Substitutions in a minibinder against a Pseudomonas aeruginosa gp16 family protein

Target, a gp16 family protein from Pseudomonas aeruginosa: MALARGLLSKIHIARQQLGLQDDVYRQKLQAMFGKGSARDLSLRQAEQLLTEFKRLGWQPQPSKRAAGKPHNFSQLPAEVQVIEAQLAEMRLPWSYADKIAKQMFGVAKVAWLKKPDQLTAILAALHVEQEKRYLLAEVDRLCQGLGVEHPEQA

Starting minibinder: GYSVAELLAMKAQTLRIKSKMQKLLQRVKEQAEKPGANPEFVDANDASYGGIDATLDRLLETIDRQLAAH

Co-folded model of the target and the binder:
């Protein structure tokens, strides 16, 4: 029975966070379970491996993602997943994208938008905001160097 | 004080930023032409970019004043 994709991802993250070299990791898989790959583990074996990682010092942590992410995220259109990646890169919360959705379309939640064109427009607005923020940093440095006062940035 | 060369470089940078900000605002306005778009979105962005543009104009005025003093 194939191991669930979410558990495979968790095993991969734990291995990287522990810093296990590939040869040490594969030796451990072979010694513990007689397997060459985590993909071949049963659910029980995968849970045993994660417990072993905790004994080795792995401290499971929430991923650094946009705060307030919808509970049903994996069931949403692919455009919503791209929006999350963009928010995470900008270190912005989901409430920021919801604000844009409300401002642009009068819809309180991005997760409620059904049309791909609307979701693409949200992403485009995030790209515009990212470039605006880079340019504002340049403006701030110019103002500081030339002694020009400017209003608080919006 | 800045040299003439440094002031000219700052002027070029300021003009480049001004042009890029105008293009960004135009992209926002094009998104507002989509069906179902809320016109208040454009108004809020016009105000924000207008403030930035005013700051860029003050930068240009300051640079030109310092160049004229050389």
């Amino acid at each position: 029975m194939a191991l669930a994709r979410g558990l495979l991802s968790k095993i991969h993250i734990a291995r990287q966070q522990l810093g296990l070299q590939d040869d040490v990791y594969r030796q451990k898989l072979q010694a513990m379970f007689g397997k060459g790959s985590a993909r071949d583990l049963s659910l029980r074996q995968a849970e045993q491996l994660l417990t072993e990682f905790k004994r080795l010092g792995w401290q499971p942590q929430p991923s650094k993602r946009a705060a307030g992410k919808p509970h049903n995220f994996s069931q949403l259109p692919a455009e919503v997943q791209v929006i999350e990646a963009q928010l995470a890169e900008m270190r912005l919360p989901w409430s920021y994208a919801d604000k844009i959705a409300k401002q642009m379309f009068g819809v309180a939640k991005v997760a409620w938008l059904k049309k791909p064109d609307q979701l693409t427009a949200i992403l485009a607005a995030l790209h515009v905001e990212q470039e605006k923020r880079y340019l504002l940093a340049e403006v701030d440095r110019l103002c500081q160097g030339l002694g020009v006062e400017h209003p608080e940035q919006a | 004080g800045y040299s003439v060369a440094e002031l000219l470089a700052m002027k070029a940078q300021t003009l480049r930023i001004k042009s890029k900000m105008q293009k960004l605002l135009q992209r926002v306005k094009e998104q507002a032409e989509k069906p179902g778009a809320n016109p208040e979105f454009v108004d809020a962005n016009d105000a924000s970019y207008g403030g930035i543009d005013a700051t860029l104009d003050r930068l240009l005025e300051t640079i030109d004043r310092q160049l004229a003093a050389h």

All structures and binding effects described here were computed, not measured.

1. The first design combined K20E and Q66M. Binder K20 had rested on target L135, while binder Q66 only grazed target L146. The variant was predicted to bind about as well as the parent sequence. E20 still lay against L135 and M66 settled onto L146, but the added nonpolar contact brought no net gain, and neither substitution was kept.

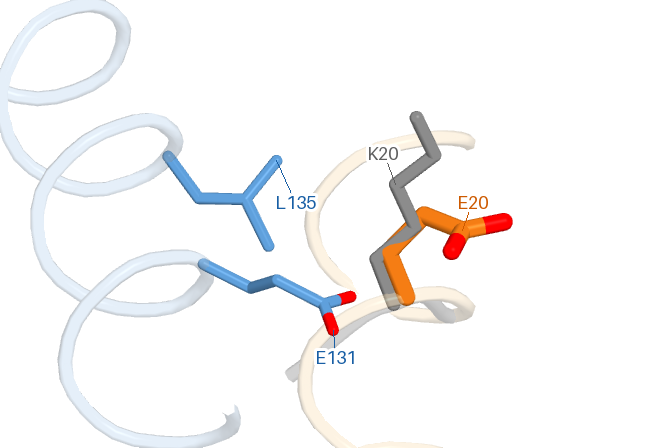
K20E beside target E131 and L135, with the old side chain in gray, the new one in orange and target residues in blue. In every panel, a dashed line is a polar contact in that particular model; the text counts only contacts that most of the models share.

2. L24A shortened a leucine in the binder's first helix that had sat against target V128, E131 and K132. The predicted effect on affinity was detrimental. A24 scarcely reached V128, and binder R16 lost its salt bridge to target E138. Alanine was probably too small to cover this patch, so leucine stayed.

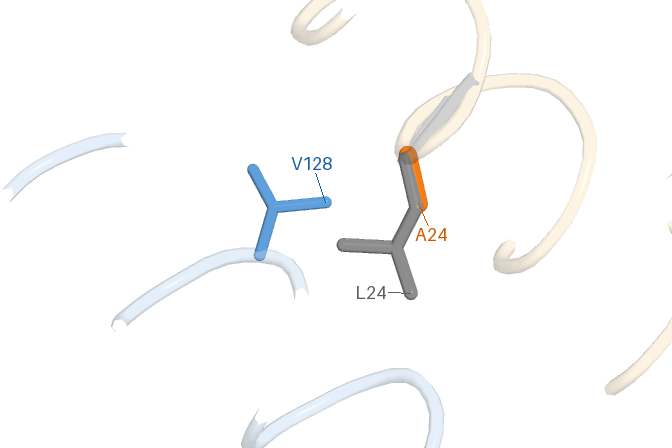
L24A near target V128, with the old binder overlaid on the new pose.

3. S48D replaced a second-helix serine that had hydrogen-bonded to target K132. In the model, this form performed on a par with the parent sequence. D48 made a salt bridge with K132 but also lay close to target E152, so repulsion may have offset the attraction. Serine was retained.

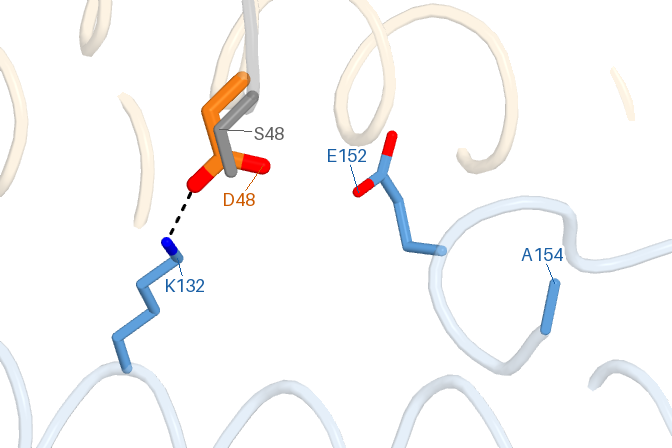
S48D with target K132, E152 and A154.

4. N38Q lengthened a binder loop residue that had touched target M104 and hydrogen-bonded to the backbones of target Q103 and M104. For predicted binding, the substitution was inconsequential and was set aside. Q38 lost the bond to Q103 but lay against target Q103, M104 and F105, apparently an even trade. The backbone-to-backbone bond with M104 persisted.

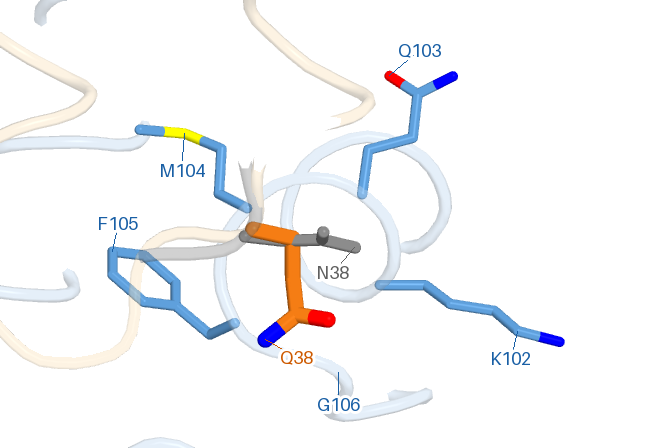
N38Q alongside target residues K102 to G106.

5. Y2T and T14K came together. Binder Y2 had covered target G145 and L146 and hydrogen-bonded to the G145 backbone; binder T14 had only brushed target L142. The variant was predicted to be a far worse binder than the parent sequence and was dropped. Neither new residue made much contact, and binder M21 came away from target K132, L135 and L136. Losing the bond to G145 may have mattered, as may placing a charge near L142, but the two were not separated.

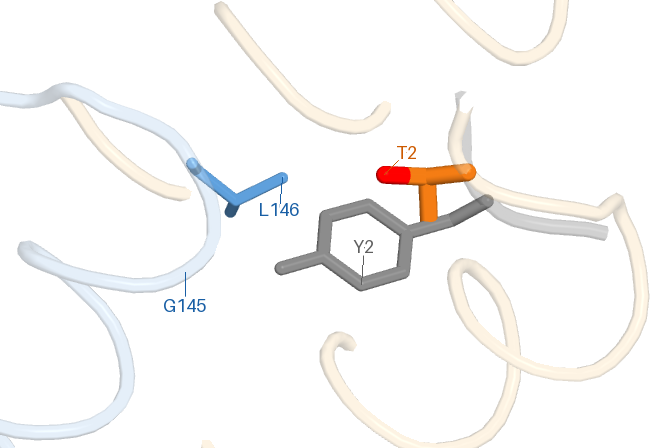
Y2T with target G145 and L146.

6. N38L and L59G changed the binder loop residue at target Q103 and M104 and a leucine nestled among target L142, C143, L146 and V148. No effect on affinity was expected, and neither was kept. L38 preserved the backbone bond to M104 and reached target F105. G59 gave up most of its contact, but binder L56 and T62 now met target V139 and L146, respectively, perhaps compensating.

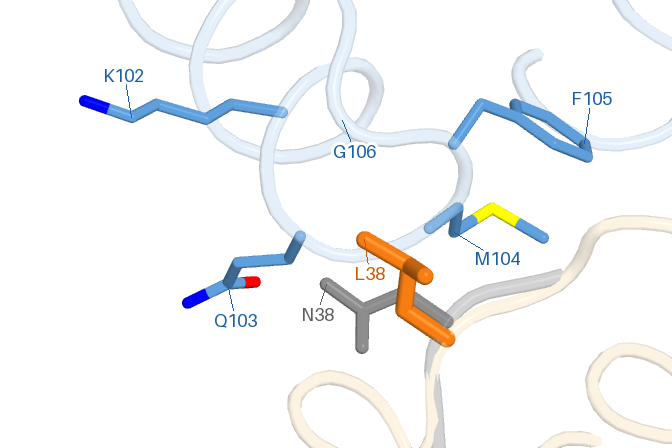
N38L alongside target residues K102 to G106.

7. L7Y enlarged a first-helix residue that had hardly reached target L146. This form was modelled as performing level with the parent sequence. Y7 leaned on L146, but several binder residues already covered that leucine, which may have left little to gain. Binder L7 stayed.

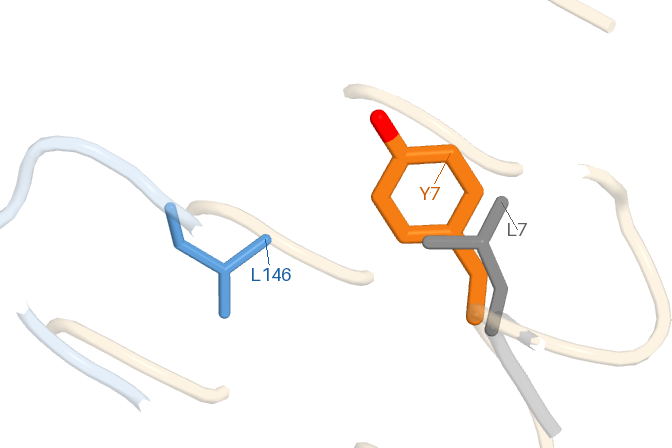
L7Y next to target L146.

8. R16Y and R58N replaced two binder arginines, the first salt-bridged to target E138 and the second hydrogen-bonded to the backbone of target E149. The pair made little difference to computed binding and was not adopted. Both interactions disappeared, while binder K20 left target L135 for a salt bridge with target E131. Either the arginines contributed little or the new bridge made up for them.

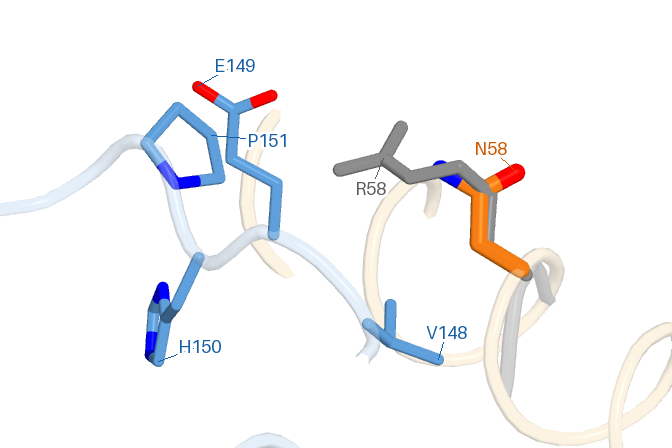
R58N near target V148, E149, H150 and P151.

9. Q13F was paired with K20L. Binder Q13 had hydrogen-bonded to target E138 and touched target L142; binder K20 had lain on target L135. The variant was predicted to be as good a binder as the parent sequence, which stood. F13 contacted E138 and L142 without the hydrogen bond, L20 met target V24 and L135, and binder R16 lost its salt bridge. Nonpolar gains may have balanced polar losses.

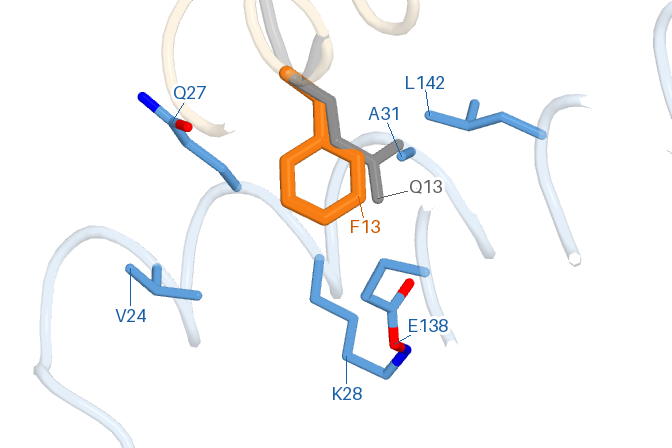
Q13F with target V24, E138, L142 and nearby residues, the old binder overlaid on the new pose.

10. L24Q and L59F altered two binder leucines, one against target V128, E131 and K132, the other among target L142, C143, L146 and V148. The predicted effect on affinity was severely detrimental, and both were discarded. The complex could not be modelled reliably, leaving no contacts to interpret. A polar amide may have suited the V128 patch poorly, or phenylalanine may have crowded its site.

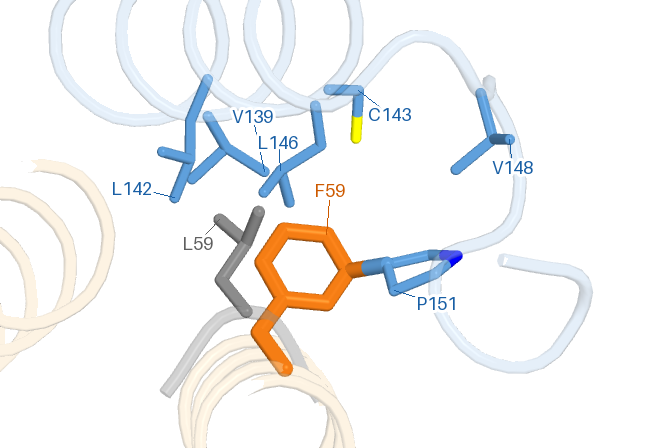
L59F with target V139, L142, C143, L146, V148 and P151.

11. Q31I was combined with Q66M. Binder Q31 had only skimmed target M104, A121 and A124, as binder Q66 had target L146. In the model, this form outperformed the parent sequence, and both substitutions were carried forward. I31 fitted against A121 and A124, and M66 against L146, plausibly burying more nonpolar surface than the glutamines had. Q66M had brought no gain alongside K20E in design 1, which pointed toward Q31I, although neither was tested alone.

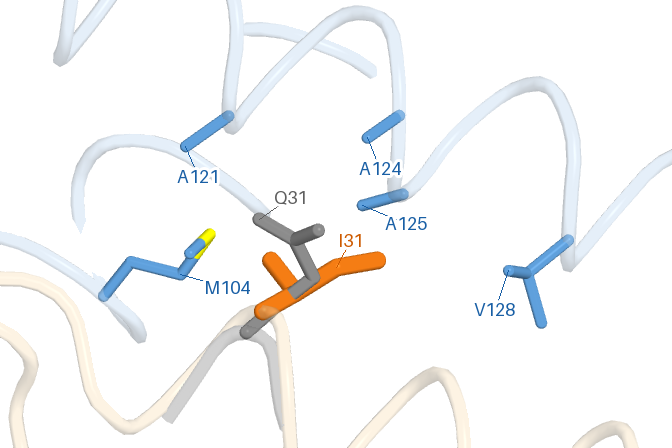
Q31I with target M104, A121, A124, A125 and V128, the old binder overlaid on the new pose.

12. T55L replaced a binder threonine that now made only glancing contact with target V139, C143, H150 and P151. For predicted binding it was inconsequential, and threonine stayed. L55 pressed against V139, C143 and H150, but binder L59 lost its contact with target L146, possibly cancelling the gain.

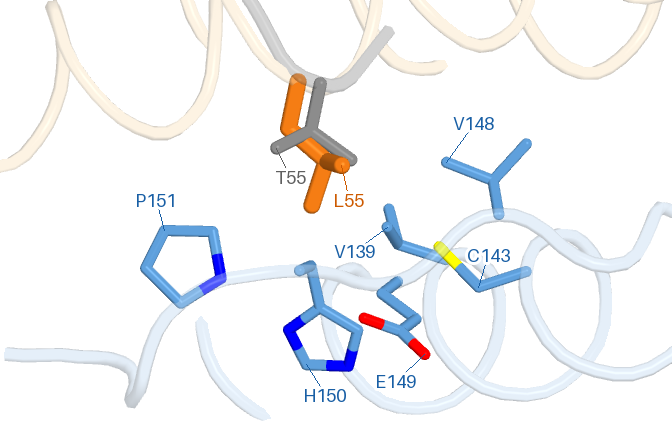
T55L with target V139, C143 and V148 to P151.

13. P35N changed a proline at the end of the binder's first helix that had just brushed target F105. The variant was predicted to be a better binder than the parent sequence and replaced it. N35 lay against target F105 and A121, although binder I31 left A121. Binder F41 and I52 gained contacts with target A125 and K132, respectively. Removing proline, which cannot donate a backbone hydrogen bond, may have let the helix end settle closer to the target.

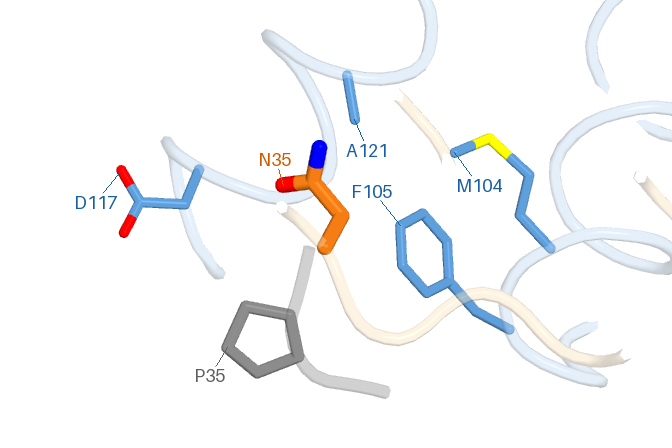
P35N with target M104, F105, D117 and A121.

14. Y2H and N35Y changed the binder tyrosine at target G145 and L146 and the new asparagine at target F105 and A121. No effect on affinity was expected, and neither was kept. H2 lost the tyrosine's packing but held the hydrogen bond to the G145 backbone, consistent with that bond mattering in design 5. Y35 met target D117, T120 and A121, suggesting that asparagine was not uniquely suited here.

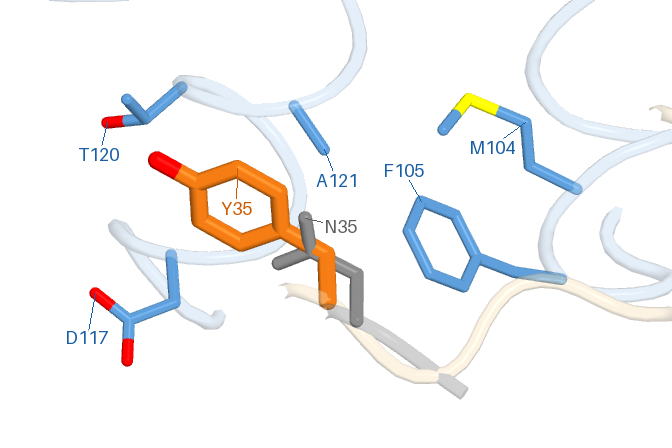
N35Y with target M104, F105, D117, T120 and A121.

15. E40N removed a charge from a second-helix residue that had scarcely met target Q103. This form was computed to perform much like the parent sequence, which was retained. N40 remained just as peripheral, so its chemistry probably mattered little.

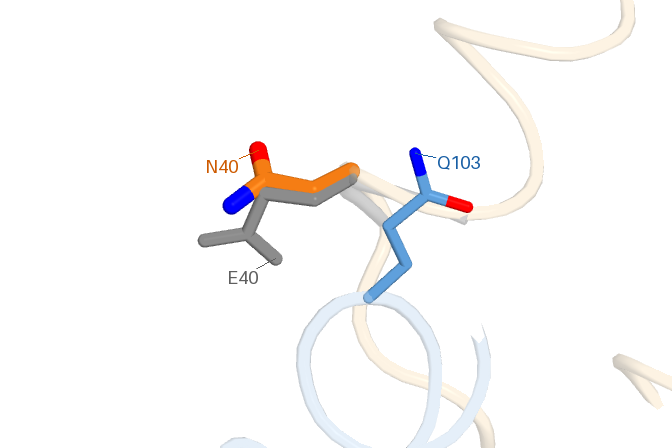
E40N near target Q103.

16. S48D was tried again on the updated parent sequence, where the binder serine still hydrogen-bonded to target K132. It left predicted binding essentially unchanged and was not adopted. D48 again formed a salt bridge with K132, this time close to target E129. Acidic neighbours of that lysine seemed once more to blunt the benefit.

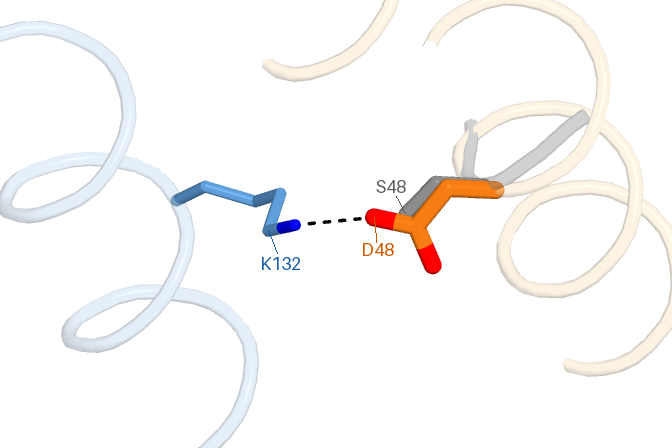
S48D with target K132.

17. Q13Y and T55I changed the binder glutamine at target E138 and L142 and the threonine now resting on target P151. The variant was predicted to match the parent sequence, and neither substitution was kept. Y13 preserved the hydrogen bond to E138 and the contact with L142, and I55 stayed on P151. The larger side chains apparently did much the same work.

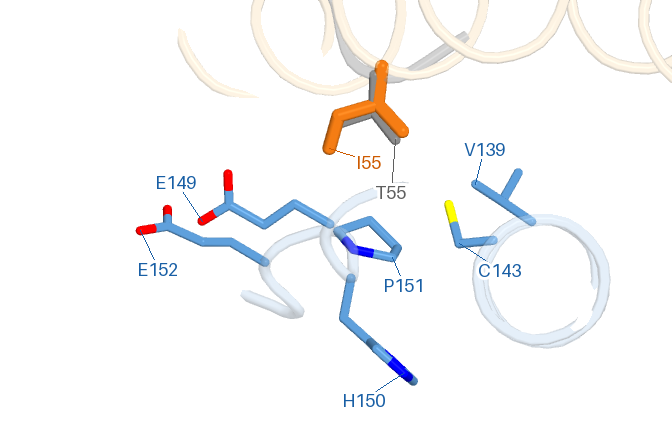
T55I with target V139, C143 and E149 to E152.

18. I17L and L59I exchanged isomers. Binder I17 had contacted target L135, E138 and V139, and binder L59 target L142, C143, L146 and V148. No effect on affinity was expected, and the parent sequence stood. L17 lost V139, I59 lost L146, and binder M21 came away from target K132, L135 and L136. The contacts did not explain this tolerance, but it argued against blaming M21 alone in design 5.

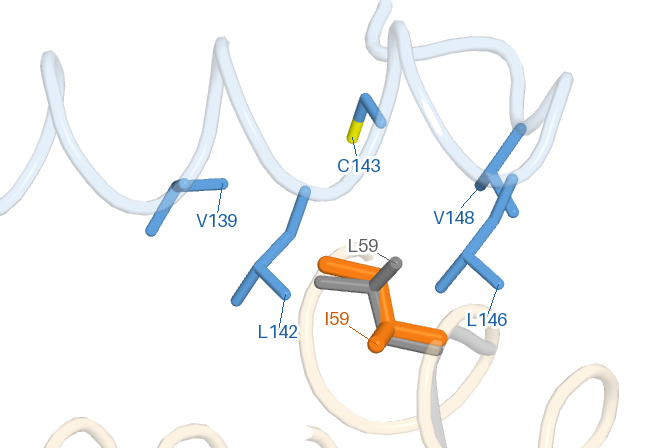
L59I with target V139, L142, C143, L146 and V148.

The best overall was design 13, carrying Q31I, P35N and Q66M. Its interface was modelled with confidence, and it was predicted to bind better than the starting minibinder.

Final sequence: GYSVAELLAMKAQTLRIKSKMQKLLQRVKEIAEKNGANPEFVDANDASYGGIDATLDRLLETIDRMLAAH

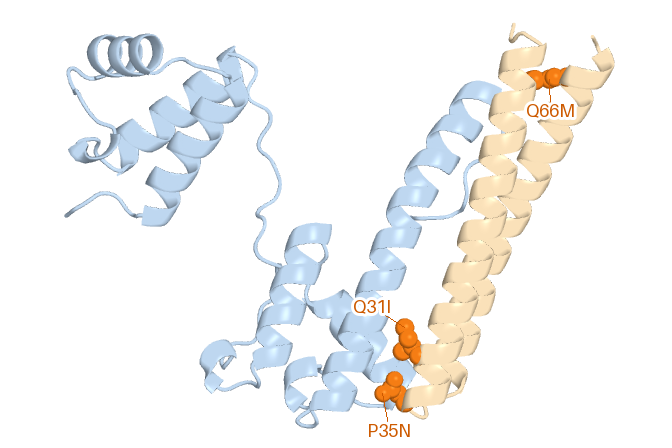
The final complex, with the target in pale blue, the binder in pale orange and the substituted side chains as orange spheres.

The predictions favored a largely hydrophobic binder face, with M10, I17, M21, L24, I52, L59 and I63 along the target stretch from V128 to V148, and binder N38 and F41 at target M104. They appeared to prefer a leucine-sized nonpolar side chain at binder position 24 and a residue at position 2 able to hydrogen-bond to the target G145 backbone. Gains came from nonpolar residues at binder positions 31 and 66, introduced together, and from replacing proline 35 with asparagine near target F105 and A121. The predictions disfavored L24A and, strongly, the pairs Y2T with T14K and L24Q with L59F. An acid at binder position 48, or extra bulk at 7, 13 or 55, offered no predicted advantage.